The target is a bacterial DJ-1/PfpI family protein.

Target sequence: MQIAVLIFDQVTALEAVVPYEVLSRLPLAQVTFVNERIGQVRCDTGRLALTADAVLDELPHPDVIVVPGGAGRHRHMGNGSVHRWLRSASHTATWVFGVGEGSLILAAAGVLHGRGVATSHDCLREEIERLGALPVQARAHIDGICATAADAASAVDLALEVARRTAGTEATDRIRDQLASLPTVIPAAGDRN

Starting minibinder: SENAESFQSVAIKHKGKTLDFLFTFRRGKLIEISGPDYKKYKNDPEIQKVFEEYRKEFEKELQ

Computed backbone of the complex, before any changes:
């Protein structure tokens, strides 16, 4: 199962890494970070870099497409190589997975046309509608092959549900157990000693 | 679509612990509760009361 995780300059690292950390643990999963160029992209925090191991054209037919957001998403809202790749690659994808403003990139490419899209903020709702999708007041949403999470924290649960639909409950329970050792992105209520 | 599903993460404080649940909705109605703490606590009366309170709140918001 080929999983393409889109990364780009000024990506929000957590929105790419959270789906990666779940989906990479699926049986027979092969995850590739893709960009317009091979090499490092700088995340929107300024100091962290992620590495793309392939260009978009090397993965024309991924089974899963993960699209994160970030300050750099504005570069990919028009007819460019990312936009065209998303339009083409989505035709054979089993899942298209958008996180935060990554759903705007997907919607701009027409991939989410007529689909429900998880939103938690009013400003995203208007933009999602303008791009031909249907905003849903939810942390996460699945509509056909389109899986969308309002933020990185919600992307954990959404990725686990995608894993369950892909590989079943037993595989997902193992992934959940492995992830129990991961630090919480947003700490649970109450202090830790 | 008619078969689309929405998900809400629910954290419940219970006896000094934070318990995590996932609520799944279809057509504005709760169809499933799951998550790491569901099997152990699904029959706890205090937890069931909180489930019903969240169900009512979320279903109202999804109208």
């Amino acid at each position: 199962m080929q999983i393409a995780v889109l990364i780009f300059d000024q990506v929000t690292a957590l929105e790419a890494v959270v789906p990666y950390e779940v989906l990479s643990r699926l049986p027979l999963a092969q995850v590739t970070f893709v960009n317009e160029r091979i090499g490092q992209v700088r995340c929107d925090t300024g100091r962290l870099a992620l590495t793309a191991d392939a260009v978009l054209d090397e993965l024309p037919h991924p089974d899963v497409i993960v699209v994160p957001g970030g300050a750099g998403r504005h570069r990919h809202m028009g007819n460019g190589s990312v936009h065209r790749w998303l339009r083409s690659a989505s035709h054979t994808a089993t899942w298209v997975f958008g996180v935060g403003e990554g759903s705007l990139i997907l919607a701009a490419a027409g991939v989410l046309h007529g689909r429900g899209v998880a939103t938690s903020h009013d400003c995203l709702r208007e933009e999602i509608e303008r791009l031909g999708a249907l905003p849903v007041q939810a942390r996460a949403h699945i509509d056909g092959i389109c899986a969308t999470a309002a933020d990185a924290a919600s992307a954990v649960d959404l990725a686990l549900e995608v894993a369950r639909r892909t590989a079943g409950t037993e595989a997902t329970d193992r992934i959940r157990d492995q992830l129990a050792s991961l630090p919480t992105v947003i700490p649970a209520a109450g202090d830790r000693n | 679509s008619e078969n689309a599903e929405s998900f809400q993460s629910v954290a419940i404080k219970h006896k000094g612990k934070t318990l995590d649940f996932l609520f799944t909705f279809r057509r504005g109605k709760l169809i499933e509760i799951s998550g790491p703490d569901y099997k152990k606590y699904k029959n706890d009366p205090e937890i069931q009361k909180v489930f019903e309170e969240y169900r009512k709140e979320f279903e109202k918001e999804l109208q």

Every structure and every effect on binding described here was computed rather than measured.

## Round 1: S6A

The binding outlook for S6A was predicted to be negative, and the starting design remained the baseline. Ser6, in the binder's first strand, had hydrogen-bonded to the target's His141. Alanine only grazed Val136, Ala138, Ala140 and His141, so losing the hydroxyl probably cost a useful polar contact.

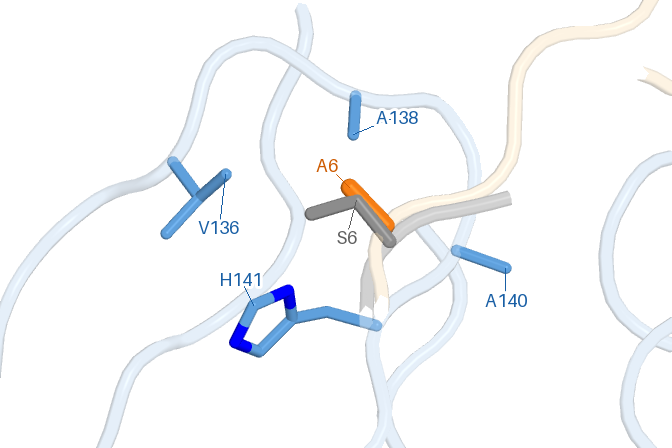
S6A beside Val136, Ala138, Ala140 and His141, with the old side chain gray, the new one orange and target residues blue. Each close-up shows one of several predicted models, with close polar atoms joined by dashes; the description keeps to bonds found in a majority of the models.

## Round 2: F7V/K13T

Predicted affinity for F7V/K13T sank far below the baseline, and no reliable pose emerged. The binder's Phe7 had made backbone hydrogen bonds with the target's Arg139 and Ala140 while packing against Ala140, His141, Ile142 and Glu161. Lys13, farther along the same strand, had no stable contact. Valine's inability to fill the ring's space is the likelier cause, although the edits were not separated.

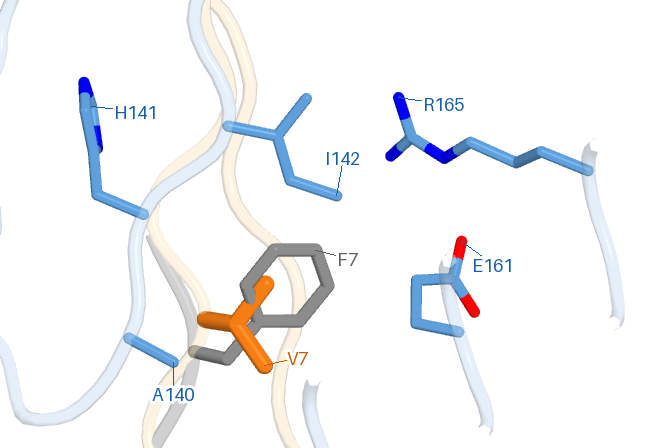
F7V with the target's Ala140, His141, Ile142, Glu161 and Arg165.

## Round 3: E61L

Binding after E61L was computed to be better, making this the new baseline. Glu61, in the binder's second helix, had made no lasting contact, whereas leucine packed against the target's Gln137. A nonpolar side chain plausibly suits the carbon portion of that glutamine. The binder's Gln8 also gained a hydrogen bond to the target backbone at Arg139.

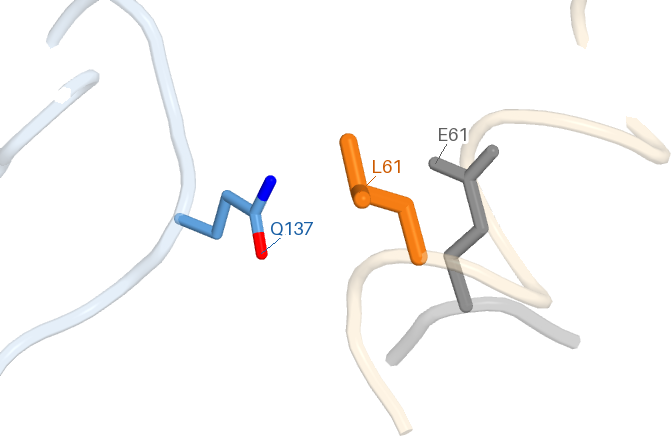
E61L with the target's Gln137.

## Round 4: R27Q

The predicted effect of R27Q on target engagement was negligible, and the baseline stood. Neither arginine nor glutamine at this binder loop position held a contact with the target. The pose shifted and the binder's Glu57 lost its salt bridge to the target's Arg192, suggesting that this pairing was dispensable.

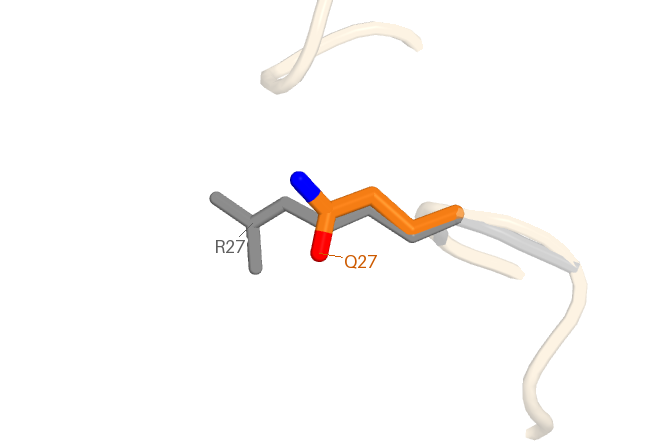
R27Q, with no target residue near enough to draw.

## Round 5: A4V

The binder was changed by A4V, and a large impairment of binding was predicted, so the edit was dropped. Ala4, in the loop before the first strand, had rested against the target's Asp143. With valine, the complex could not be modelled with confidence. The branched side chain may be too bulky for this spot.

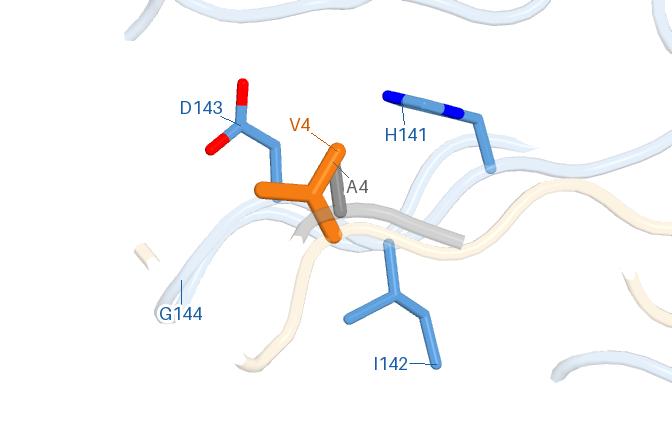
A4V with the target's His141, Ile142, Asp143 and Gly144.

## Round 6: D20K

The D20K variant was expected to engage the target about as strongly as the baseline and was not kept. Asp20, in the binder's second strand, had only brushed the target's Thr184 and Val185. Lysine found no steady partner, and the pose moved. Tolerance of a charge reversal suggests that charge here mattered little in this design.

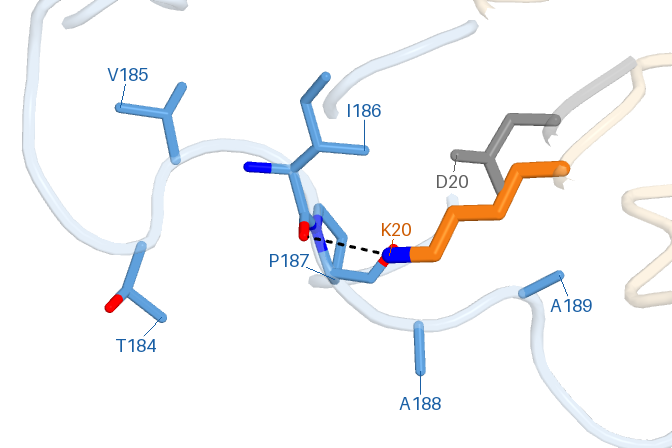
D20K beside the target stretch from Thr184 to Ala189.

## Round 7: E32R/E57K

For E32R/E57K, the computed binding outlook was positive, and the pair joined E61L in the baseline. In the binder's second helix, position 57 traded a salt bridge with the target's Arg192 for packing against Asn193. In the third strand, Glu32 had lacked a stable contact, while Arg32 lay near the target's Arg164 and Arg165, where repulsion would be expected. These contacts do not readily explain the gain. The pose also shifted, and neither edit can be credited alone.

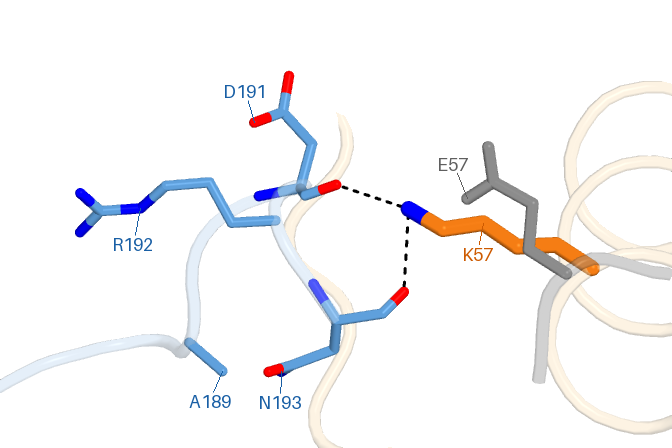
E57K with the target's Ala189, Asp191, Arg192 and Asn193.

## Round 8: D20V/K57N

The modelled affinity of D20V/K57N fell far beneath the baseline, and both edits were discarded. Valine at binder position 20 just reached the target's Thr184, where aspartate had held no steady contact. The shorter Asn57 lost lysine's packing on the target's Asn193. As the pose changed, the binder's Gln8 lost both its packing on Ala138 and its hydrogen bond to the target backbone, by then made with Gln137. The damage thus extended beyond the edited sites and cannot be assigned to either one.

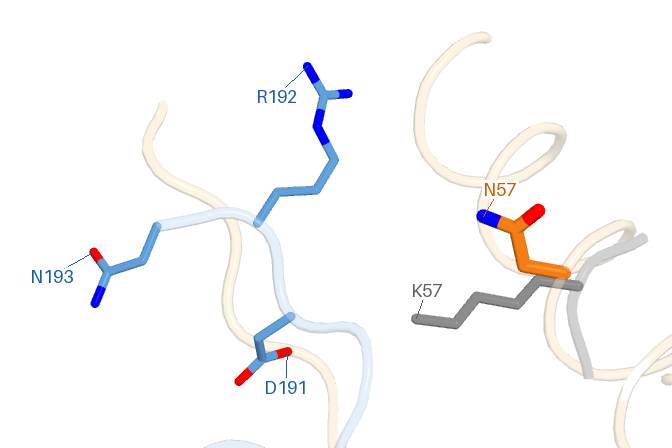
K57N with the target's Asp191, Arg192 and Asn193.

## Round 9: S9V

Predicted binding after S9V was worse than the baseline's, so serine stayed. Ser9, in the binder's first strand, had hydrogen-bonded to Asp157 in a target helix and packed against Ala189. Valine made only glancing contact with Arg139 and Asp157. A hydroxyl can donate a hydrogen bond to a carboxylate and valine's side chain cannot, which likely accounts for the loss.

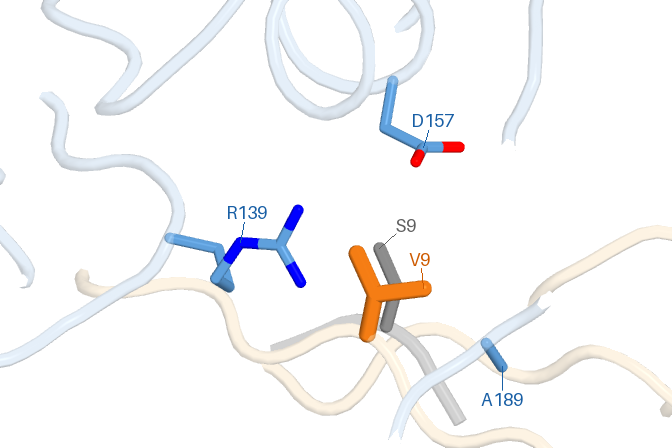
S9V with the target's Arg139, Asp157 and Ala189.

## Round 10: L61F

L61F reduced computed target engagement, and leucine was retained. Both side chains packed against the target's Gln137, so the contacts alone do not explain the difference. Since leucine had also outperformed glutamate, this helix position may prefer a moderately sized aliphatic group to either a charge or a rigid ring.

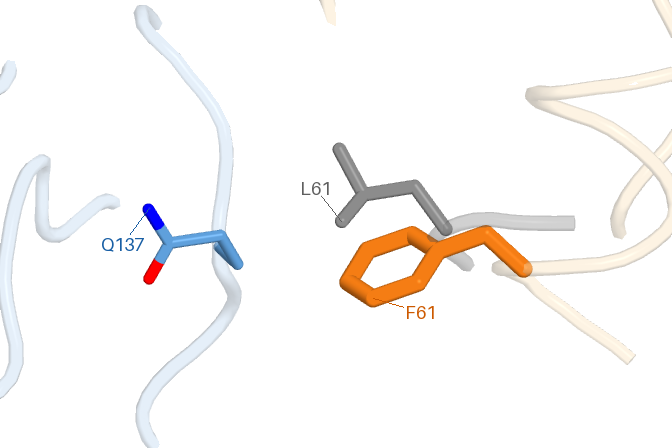
L61F with the target's Gln137.

## Round 11: F7A/Y54R

With F7A/Y54R came a severe predicted impairment, and the baseline was unchanged. No dependable pose was found. Alanine removed the ring that the binder's Phe7 had laid against the target's Ala140, His141, Ile142 and Glu161. Tyr54, in the binder's second helix, had only lightly touched the target's Asp191. As in round 2, shrinking Phe7 coincided with loss of the pose, which points to the ring, although Y54R may have contributed.

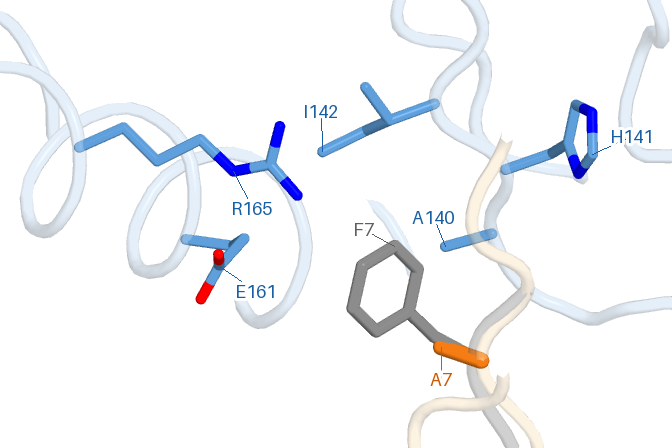
F7A with the target's Ala140, His141, Ile142, Glu161 and Arg165.

## Round 12: E2P

The E2P variant was modelled to bind about as strongly as the baseline, which stayed in place. Neither residue made a persistent target contact from the binder's N-terminal loop. This position apparently needed neither a negative charge nor the backbone freedom that proline removes.

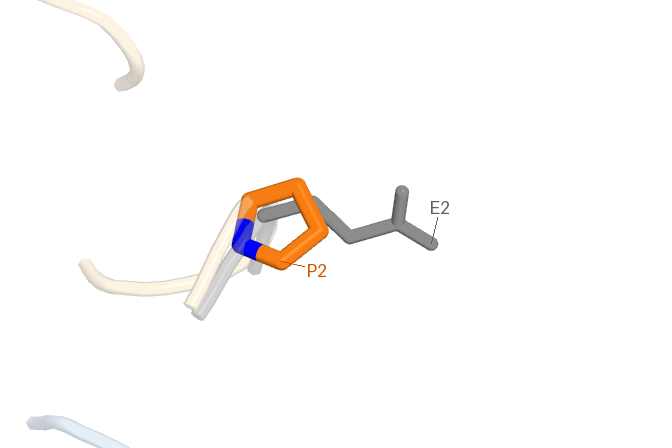
E2P, with no target residue within drawing range.

## Round 13: S6T/Q8D

The predicted outlook for S6T/Q8D was strongly negative, and neither edit was carried forward. The binder's Thr6 preserved the hydrogen bond to the target's His141. Asp8 gave up glutamine's contacts with the target's Gln137 backbone and Ala138, instead packing against Arg139 and forming a salt bridge with it. The pose shifted, and the binder's Phe7 lost its backbone hydrogen bond to Arg139. The salt bridge may have come at the expense of strand pairing, though threonine's extra methyl group could also be responsible.

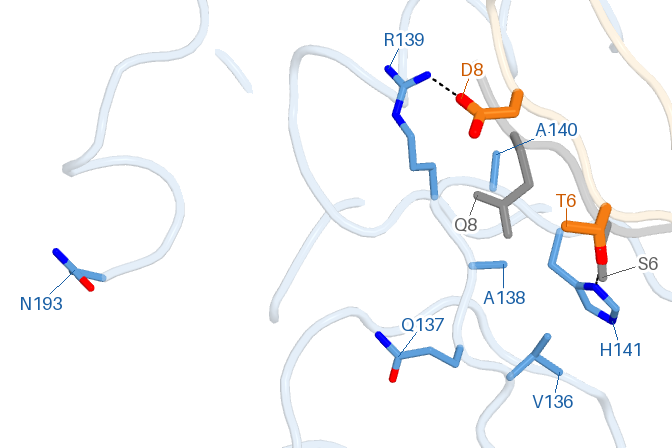
S6T/Q8D with the target's Val136 through His141 and Asn193.

## Round 14: Q8F

With Q8F, expected affinity rose above the baseline, and the edit was adopted. Phenylalanine at this first-strand position kept the packing against the target's Ala138 but could not make glutamine's hydrogen bond to the Gln137 backbone. That bond was evidently expendable. A broad nonpolar ring may cover the alanine better, and aromatic residues also sit well in strands.

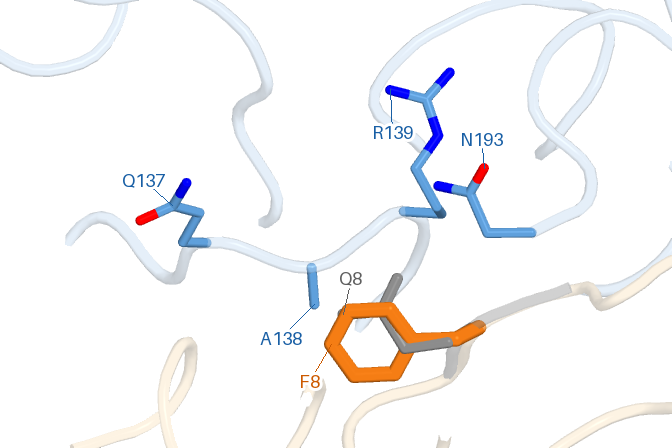
Q8F with the target's Gln137, Ala138, Arg139 and Asn193.

## Round 15: Y54F

Binding after Y54F was predicted to be much worse than the baseline's, so tyrosine remained. The binder's Tyr54 had no steady target contact at this stage, whereas phenylalanine packed against the target's Ala189 in a shifted pose. The contacts do not explain the loss. The hydroxyl may have helped support the binder's own structure.

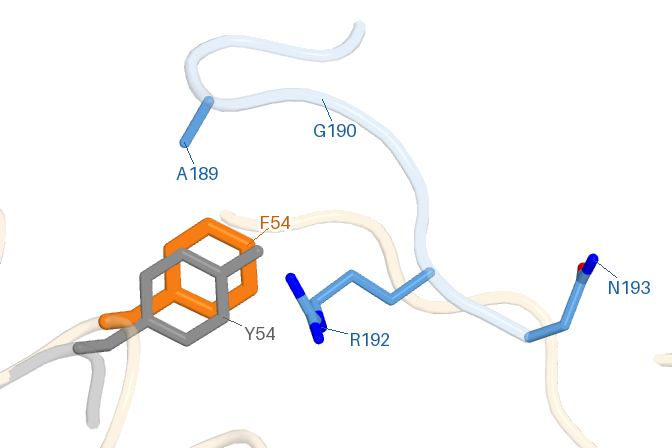
Y54F with the target's Ala189, Gly190, Arg192 and Asn193.

## What the predictions favor

The best design came from round 14 and carried Q8F/E32R/E57K/E61L. It had a confidently modelled interface and was predicted to bind far better than the starting design.

Final sequence: SENAESFFSVAIKHKGKTLDFLFTFRRGKLIRISGPDYKKYKNDPEIQKVFEEYRKKFEKLLQ

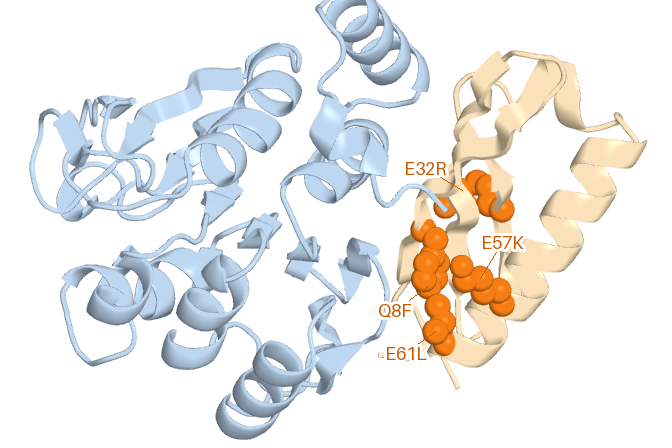
The final complex, with the target pale blue, the binder pale orange and side chains that differ from the start as orange spheres.

The predictions favor a binder strand that pairs with the target's strand from Arg139 to Ile142, through the backbones of binder Glu5 and Phe7. They favor a large aromatic side chain at position 7, a small one at position 4 against the target's Asp143, and serines at positions 6 and 9 to hydrogen-bond with His141 and Asp157. Nonpolar packing was preferred beside this core, with binder Phe8 on Ala138 and Leu61 on Gln137.

Other contacts were present but never tested alone in the final design. The binder's Ser1 hydrogen-bonded to Asp143, Glu5 and Asp20 formed salt bridges with Arg165 and Arg192, and Leu22 packed against Asp157. Binder Arg32 and Lys57 were favored only as a pair.

The predictions argue against shrinking Phe7, enlarging Ala4, removing the hydroxyls at positions 6, 9 or 54, placing a ring at position 61, or gaining a salt bridge while disturbing the strand pairing.